# Side-chain changes in a minibinder against a bacterial DUF1931 family protein

Target, a bacterial DUF1931 family protein: MLMKVAEFERLFRQAAGLDVDKNDLKRVSDFLRNKLYDLLAVAERNAKYNGRDLIFEPDLPIAKGLQETLQEFRRMDTALELKPVLDALAALPPLDLEVAEDVRNLLPELAGALVVAYARVLKELDPALKNPQTEHHERAERVFNLLL

Starting minibinder, 76 residues: SRIEKIEREYEEHLRRFRKELLAHYKKKYEEAVAAGASPEELAEINRKYYRTLEEMSKYILEEYEGLIEEEKRRLQ

Computed backbone of the complex, before any changes:
Amino acid sequence: MLMKVAEFERLFRQAAGLDVDKNDLKRVSDFLRNKLYDLLAVAERNAKYNGRDLIFEPDLPIAKGLQETLQEFRRMDTALELKPVLDALAALPPLDLEVAEDVRNLLPELAGALVVAYARVLKELDPALKNPQTEHHERAERVFNLLL
Amino acid sequence: SRIEKIEREYEEHLRRFRKELLAHYKKKYEEAVAAGASPEELAEINRKYYRTLEEMSKYILEEYEGLIEEEKRRLQ
């Protein structure tokens, strides 16, 4: 998974006041890992278009909302490790270009920001929600797919 | 300066290493797909790539840091 169970639980609580079931975390992690990979795939395209053979941070398609969420994640006192993120990404085909060190060091924070954003979408779709069920995750995933 | 030359050589060495390593592991991945490798076997190829990248990048950096520190002492 992108991070430890306790780290997921903390982020869901802090970002949206949600109590996420452990049984849902594999699903959430795999979905958001795919979104992280999609960001990297777009960044690769941007790097290639600009004639570069390395993916740098400006190549990442981080729109305003995700940039603000990234800043919010940084203000949360939750340090995430790179290794779990790389282990999760290892399940997907390799990109054509290597990521630069600035992007590699950003990966844990992007994973955290995606979890925060995901938790907030859940809460926005149902403001009274406390414990997301399968229906809630399915709806949140459809919203994410429109934007990421 | 000599320090600037060492830094440029480090950057070029690292760039070449990264590019060659990625090409090598992408080929291994593609060959494993063609051979019908399981998802876990494919994931292990990618994990070895990440581990090798980290370990060798660190080794290369340490070599060049040593050269820079030696040059700084010589200039003092």

The site centres on a target loop, L92 to V99, and the helix before it, which carries L86 and A90. A separate target loop presents D53. From helix 1 of the binder, R15 forms a salt bridge with target D53, L22 lies against target L97 and E98, K26 meets target P94 and D96, and Y29 covers target P93 and P94. From helix 2, N46 hydrogen-bonds to the backbone of target A90 and L92, Y49 hydrogen-bonds to target E98, and Y50 rests on target L86 and A90.

All structures are predicted, and every binding outcome is computed from them rather than measured. Each mutant is made from, and compared with, the best design so far, called the reference. All changes are in the binder.

## 1. R47H

Predicted affinity with R47H declines steeply from the reference. On helix 2, R47 only grazes target D87 and A90, yet with histidine the binder cannot be placed reliably. The long, positive side chain may complement the acidic target D87 in a way that a shorter, mostly neutral ring cannot. The starting design remains the reference.

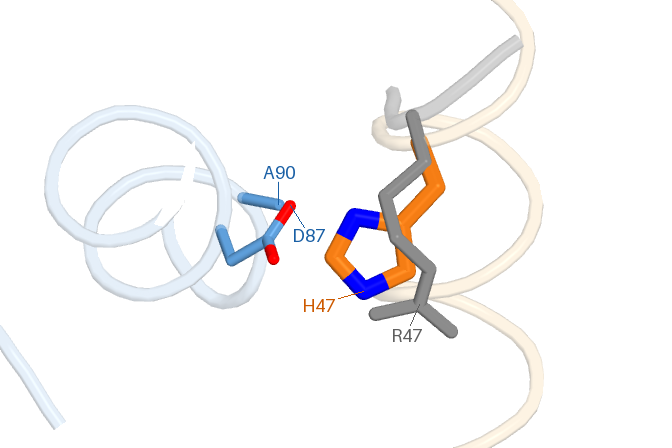
R47H beside target D87 and A90, with the old side chain in gray, the new one in orange and target residues in blue. Here and below, any dashes link polar atoms that lie close in one sampled model; only those that persist from model to model count as bonds in the text.

## 2. Y29F and L53E

Following Y29F and L53E, predicted binding is reduced. The first change removes the hydroxyl from the ring covering target P93 and P94. The second puts an acid on helix 2, where leucine lightly touches target E98 and R104. Repulsion from target E98 is plausible, but the mutant has no dependable pose and neither change can be blamed alone. Both are dropped.

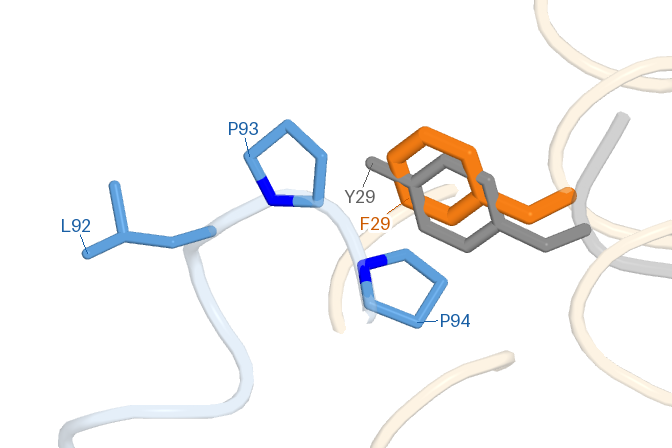
Y29F with target L92, P93 and P94.

## 3. E54I

The E54I mutant is predicted to bind more tightly than the reference. E54, on helix 2, has no stable target contact, whereas isoleucine just reaches target L82, L86 and R104. A nonpolar side chain probably suits these leucines better than a carboxylate does. Elsewhere, binder R18 gains packing against target L54, binder K19 a salt bridge with target D53, and binder L53 packing against target E98. E54I is carried forward.

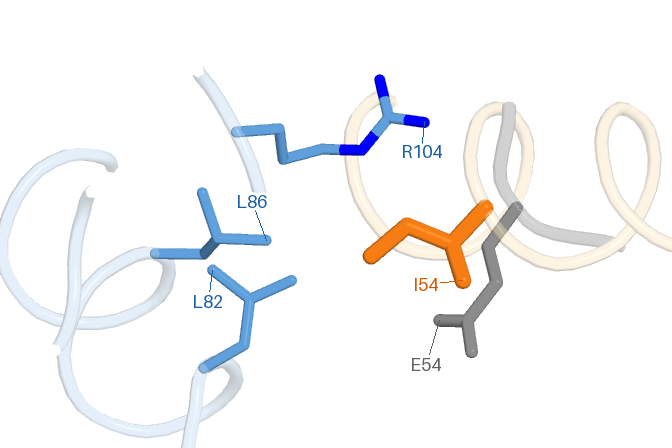
E54I with target L82, L86 and R104.

## 4. A43M

Computed affinity with A43M falls below that of the reference. The helix 2 alanine brushes target A90 and A91. Methionine packs against both, and binder R47 gains a salt bridge with target D87. These added contacts do not explain the decline, although a longer side chain may be awkward so close to the target helix. Alanine stays.

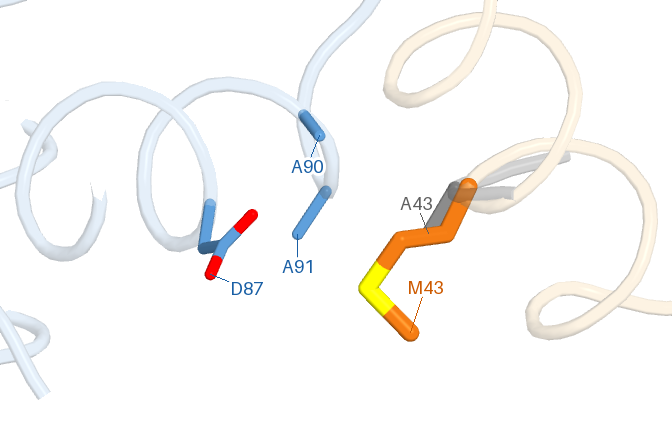
A43M with target D87, A90 and A91.

## 5. M56Q

Following M56Q, modelled binding is essentially unaltered. Neither methionine nor the more polar glutamine makes a lasting target contact from this helix 2 position, which is consistent with the neutral result. The reference keeps M56.

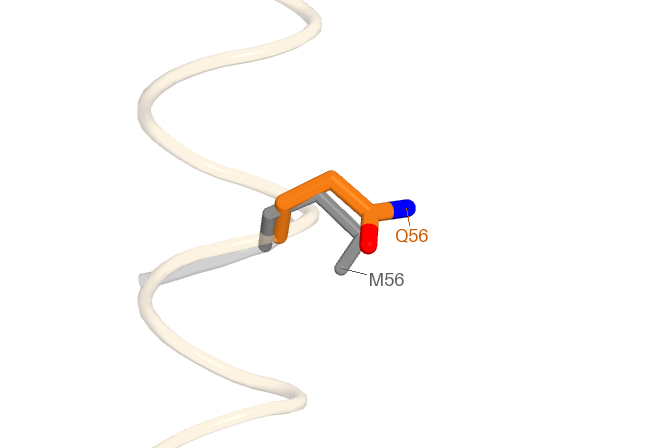
M56Q, with no target residue close enough to be drawn.

## 6. Y29I

The Y29I mutant is predicted to bind far less tightly than the reference. Tyrosine lies against target P93 and P94, and with isoleucine no reliable complex emerges. Aromatic faces pair well with proline rings, and a shorter, branched side chain probably cannot cover the same surface despite being hydrophobic. Y29 is retained.

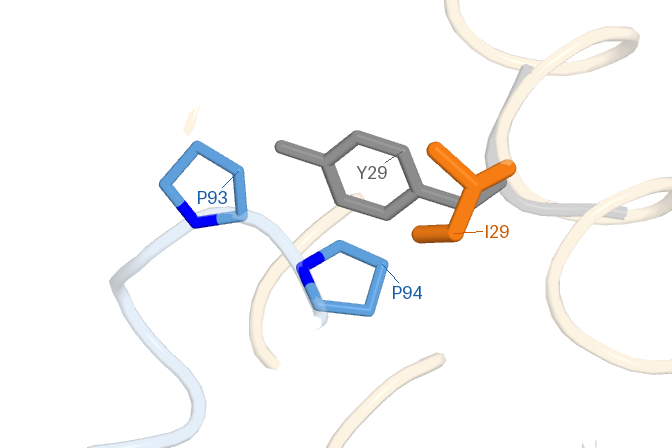
Y29I laid onto the earlier design's pose, with target P93 and P94.

## 7. L22E

Predicted affinity with L22E drops sharply from the reference. L22 extends from helix 1 to target L97, while the mutant's position on the target is uncertain. Glutamate would replace a hydrophobic contact with a negative charge near target D96 and E98, so both desolvation and repulsion may contribute. The change is discarded.

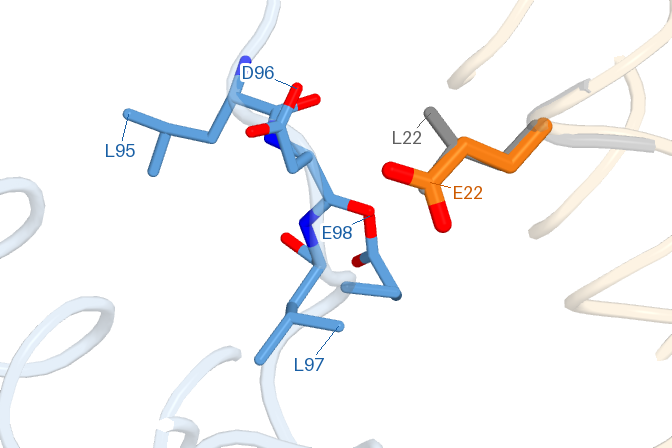
L22E laid onto the earlier design's pose, with target L95, D96, L97 and E98.

## 8. K26L

Following K26L, computed binding is greatly reduced. This helix 1 lysine does two jobs, resting against target P94 and forming a salt bridge with target D96. Leucine offers hydrocarbon but no charge, and the mutant does not dock convincingly. Loss of the salt bridge is the likely cost, and K26 stays.

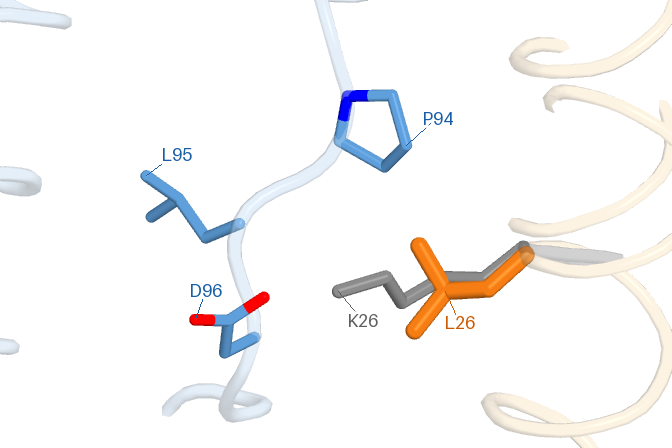
K26L laid onto the earlier design's pose, with target P94, L95 and D96.

## 9. H24F

The H24F mutant is expected to bind more tightly than the reference. Neither side chain at this helix 1 position touches the target consistently, so contacts do not account for the gain. An indirect effect on the binder's own helices is possible. F24 joins I54 in the reference.

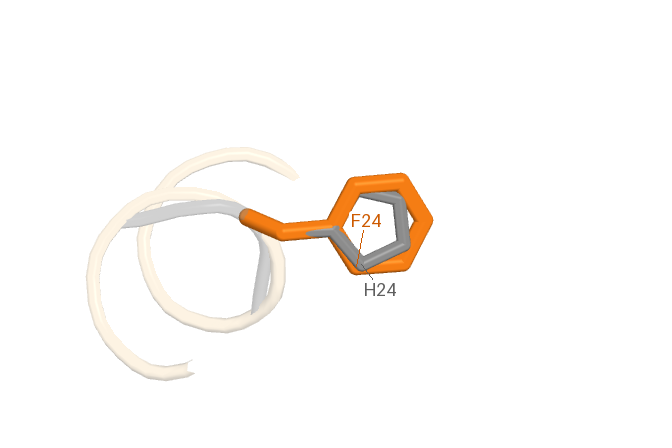
H24F, with no target residue near enough to be shown.

## 10. R47H

Modelled affinity with R47H, now alongside F24 and I54, declines steeply from the reference. Arginine again makes only glancing contact with target D87 and A90, and histidine again leaves the pose unresolved. The same result in two backgrounds suggests that the charge or reach of R47 matters more than its light contacts imply. R47 is kept.

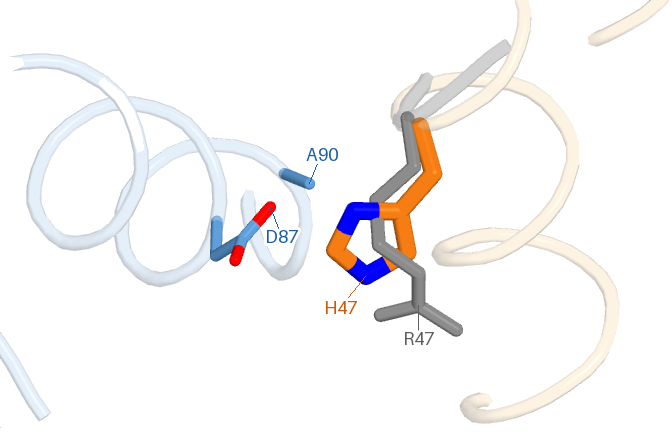
R47H with target D87 and A90.

## 11. L53T

Following L53T, predicted binding is enhanced. Leucine packs against target E98, whereas the smaller threonine only skims target E98 and R104. Binder A43 settles onto target A90, and binder K26 loses packing against target D96. A small polar group may sit comfortably between charged residues, but these mixed shifts give no clear cause. T53 enters the reference.

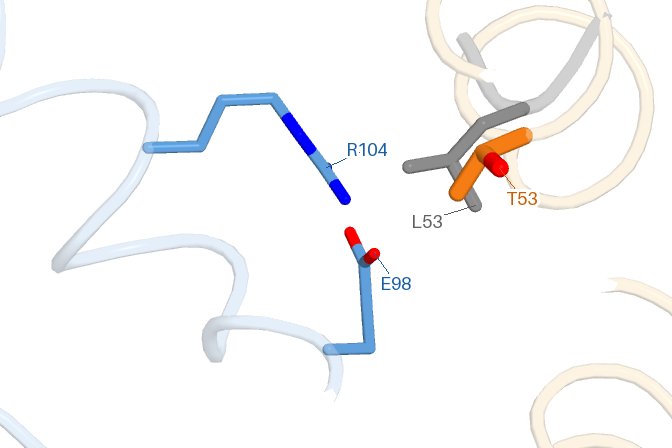
L53T with target E98 and R104.

## 12. F17L

The F17L mutant is predicted to bind about as tightly as the reference. This helix 1 position has no persistent target contact with either residue, and leucine preserves its hydrophobic character. The change is not carried forward.

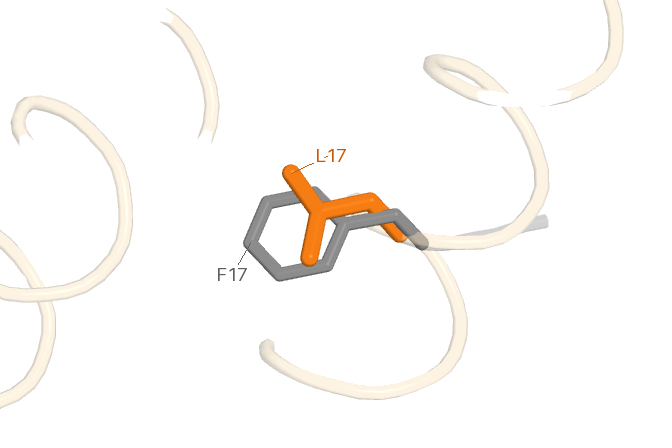
F17L, with no target residue within drawing range.

## 13. R18Y

Computed affinity with R18Y shows no real departure from the reference. On helix 1, tyrosine lies against target L54 and E98 just as arginine does, so the ring appears able to replace that packing. Binder R15 loses its salt bridge with target D53, with no evident net cost. The reference keeps R18.

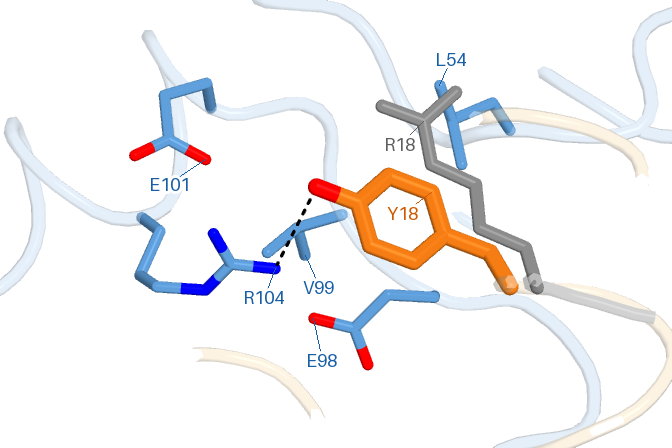
R18Y with target L54, E98, V99, E101 and R104.

## 14. A43V

Following A43V, modelled binding is greatly reduced. Alanine already sits against target A90 in this reference. Valine adds target A91, and binder R47 gains a salt bridge with target D87. As with methionine, a larger residue brings more contacts and a poorer result. The contacts alone do not explain this, but both mutants suggest that close approach to the target helix needs a small side chain. A43 is retained.

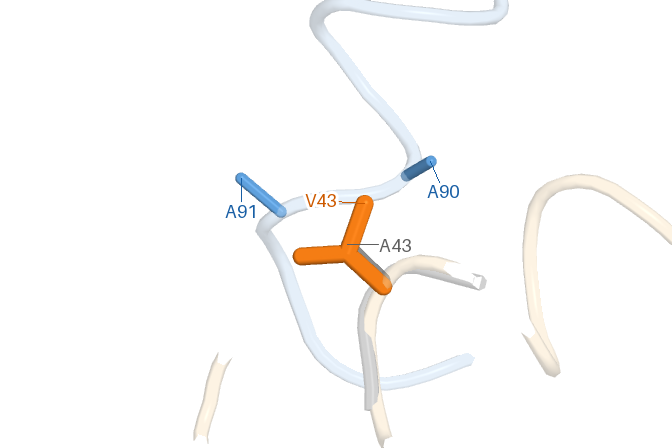
A43V with target A90 and A91.

## 15. K58Q

The K58Q mutant is expected to bind about as tightly as the reference. Neither residue engages the target steadily from this part of helix 2, so the positive charge seems to contribute little. The reference is unchanged.

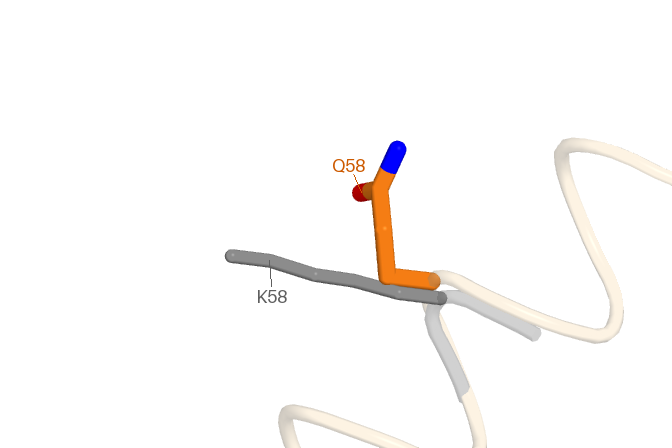
K58Q, with no target residue close enough to appear.

## 16. R18Y and T53L

Predicted affinity with R18Y and T53L improves over the reference. Y18 keeps the packing against target L54 and E98 and adds a hydrogen bond to target R104. The restored L53 presses against target E98 and R104, which threonine only skims. Binder I54 shifts its packing from target R104 to target L86, and binder A43 eases away from target A90.

R18Y alone is neutral beside T53, and leucine is less favorable than threonine beside R18. The gain therefore appears to depend on the pairing, perhaps because both residues engage target E98 and R104. Both changes are carried forward.

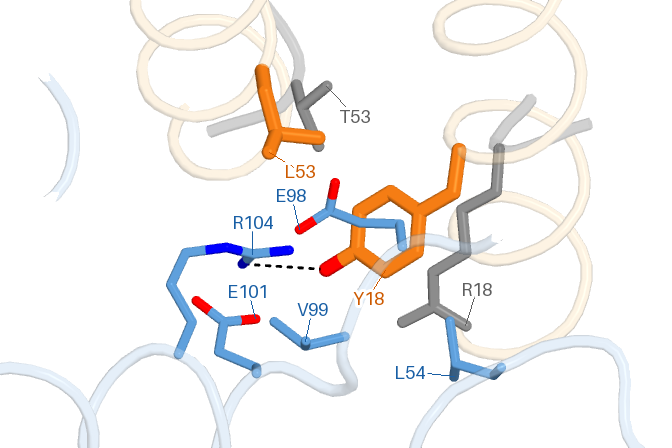
R18Y and T53L with target L54, E98, V99, E101 and R104.

## 17. R15H

Following R15H, computed binding is essentially unaltered. On helix 1, histidine gives up the salt bridge with target D53, keeps contact with target L54 and adds target F56. Binder L22 and Y49 both gain packing against target E98. The new packing may offset the lost charge pair, and the reference keeps R15.

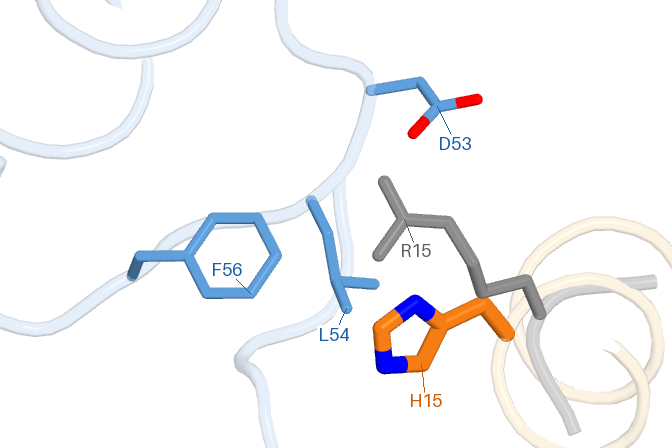
R15H with target D53, L54 and F56.

## The final design

The best design overall is mutant 16: SRIEKIEREYEEHLRRFYKELLAFYKKKYEEAVAAGASPEELAEINRKYYRTLIEMSKYILEEYEGLIEEEKRRLQ

It differs from the start by R18Y, H24F and E54I, with position 53 back at leucine. It is predicted to bind far better than the starting design, and its interface is modelled with confidence.

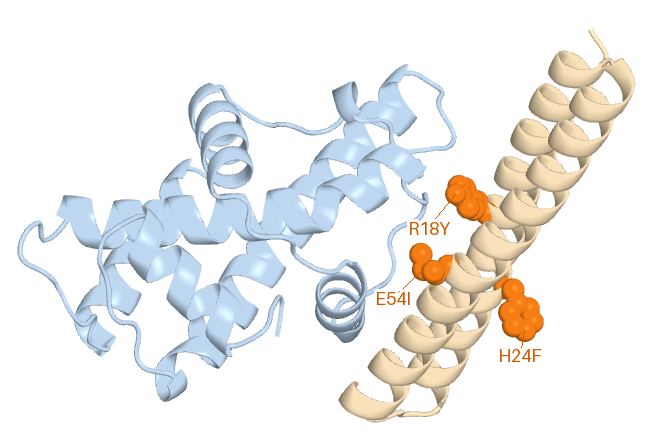
The whole final complex, with the target in pale blue, the binder in pale orange and the side chains that differ from the start as orange spheres.

## What this target wants from a binder

On binder helix 1, the predictions favor side chains that match the target loop's mix of prolines, leucines and acids: a hydrophobic residue at 22 for target L97, a long cation at 26 for target P94 and D96, and an aromatic ring at 29 for target P93 and P94. Binder R15 and K19 pair with target D53, although histidine serves about as well at 15. Phenylalanine is preferred to histidine at 24, for reasons the contacts do not reveal.

On helix 2, the predictions favor alanine at 43, arginine at 47 and a nonpolar residue at 54 beside target L86. Leucine at 53 does best together with tyrosine at 18, both meeting target E98 and R104, while threonine is preferred when 18 is arginine. Binder N46, Y49 and Y50 supply hydrogen bonds and packing in both the starting and final designs, though no mutant tests them.

The changes to avoid, on these predictions, are an acid at 22, loss of the charge at 26, loss of the ring at 29, histidine at 47, and extra bulk at 43, even when that bulk adds contacts.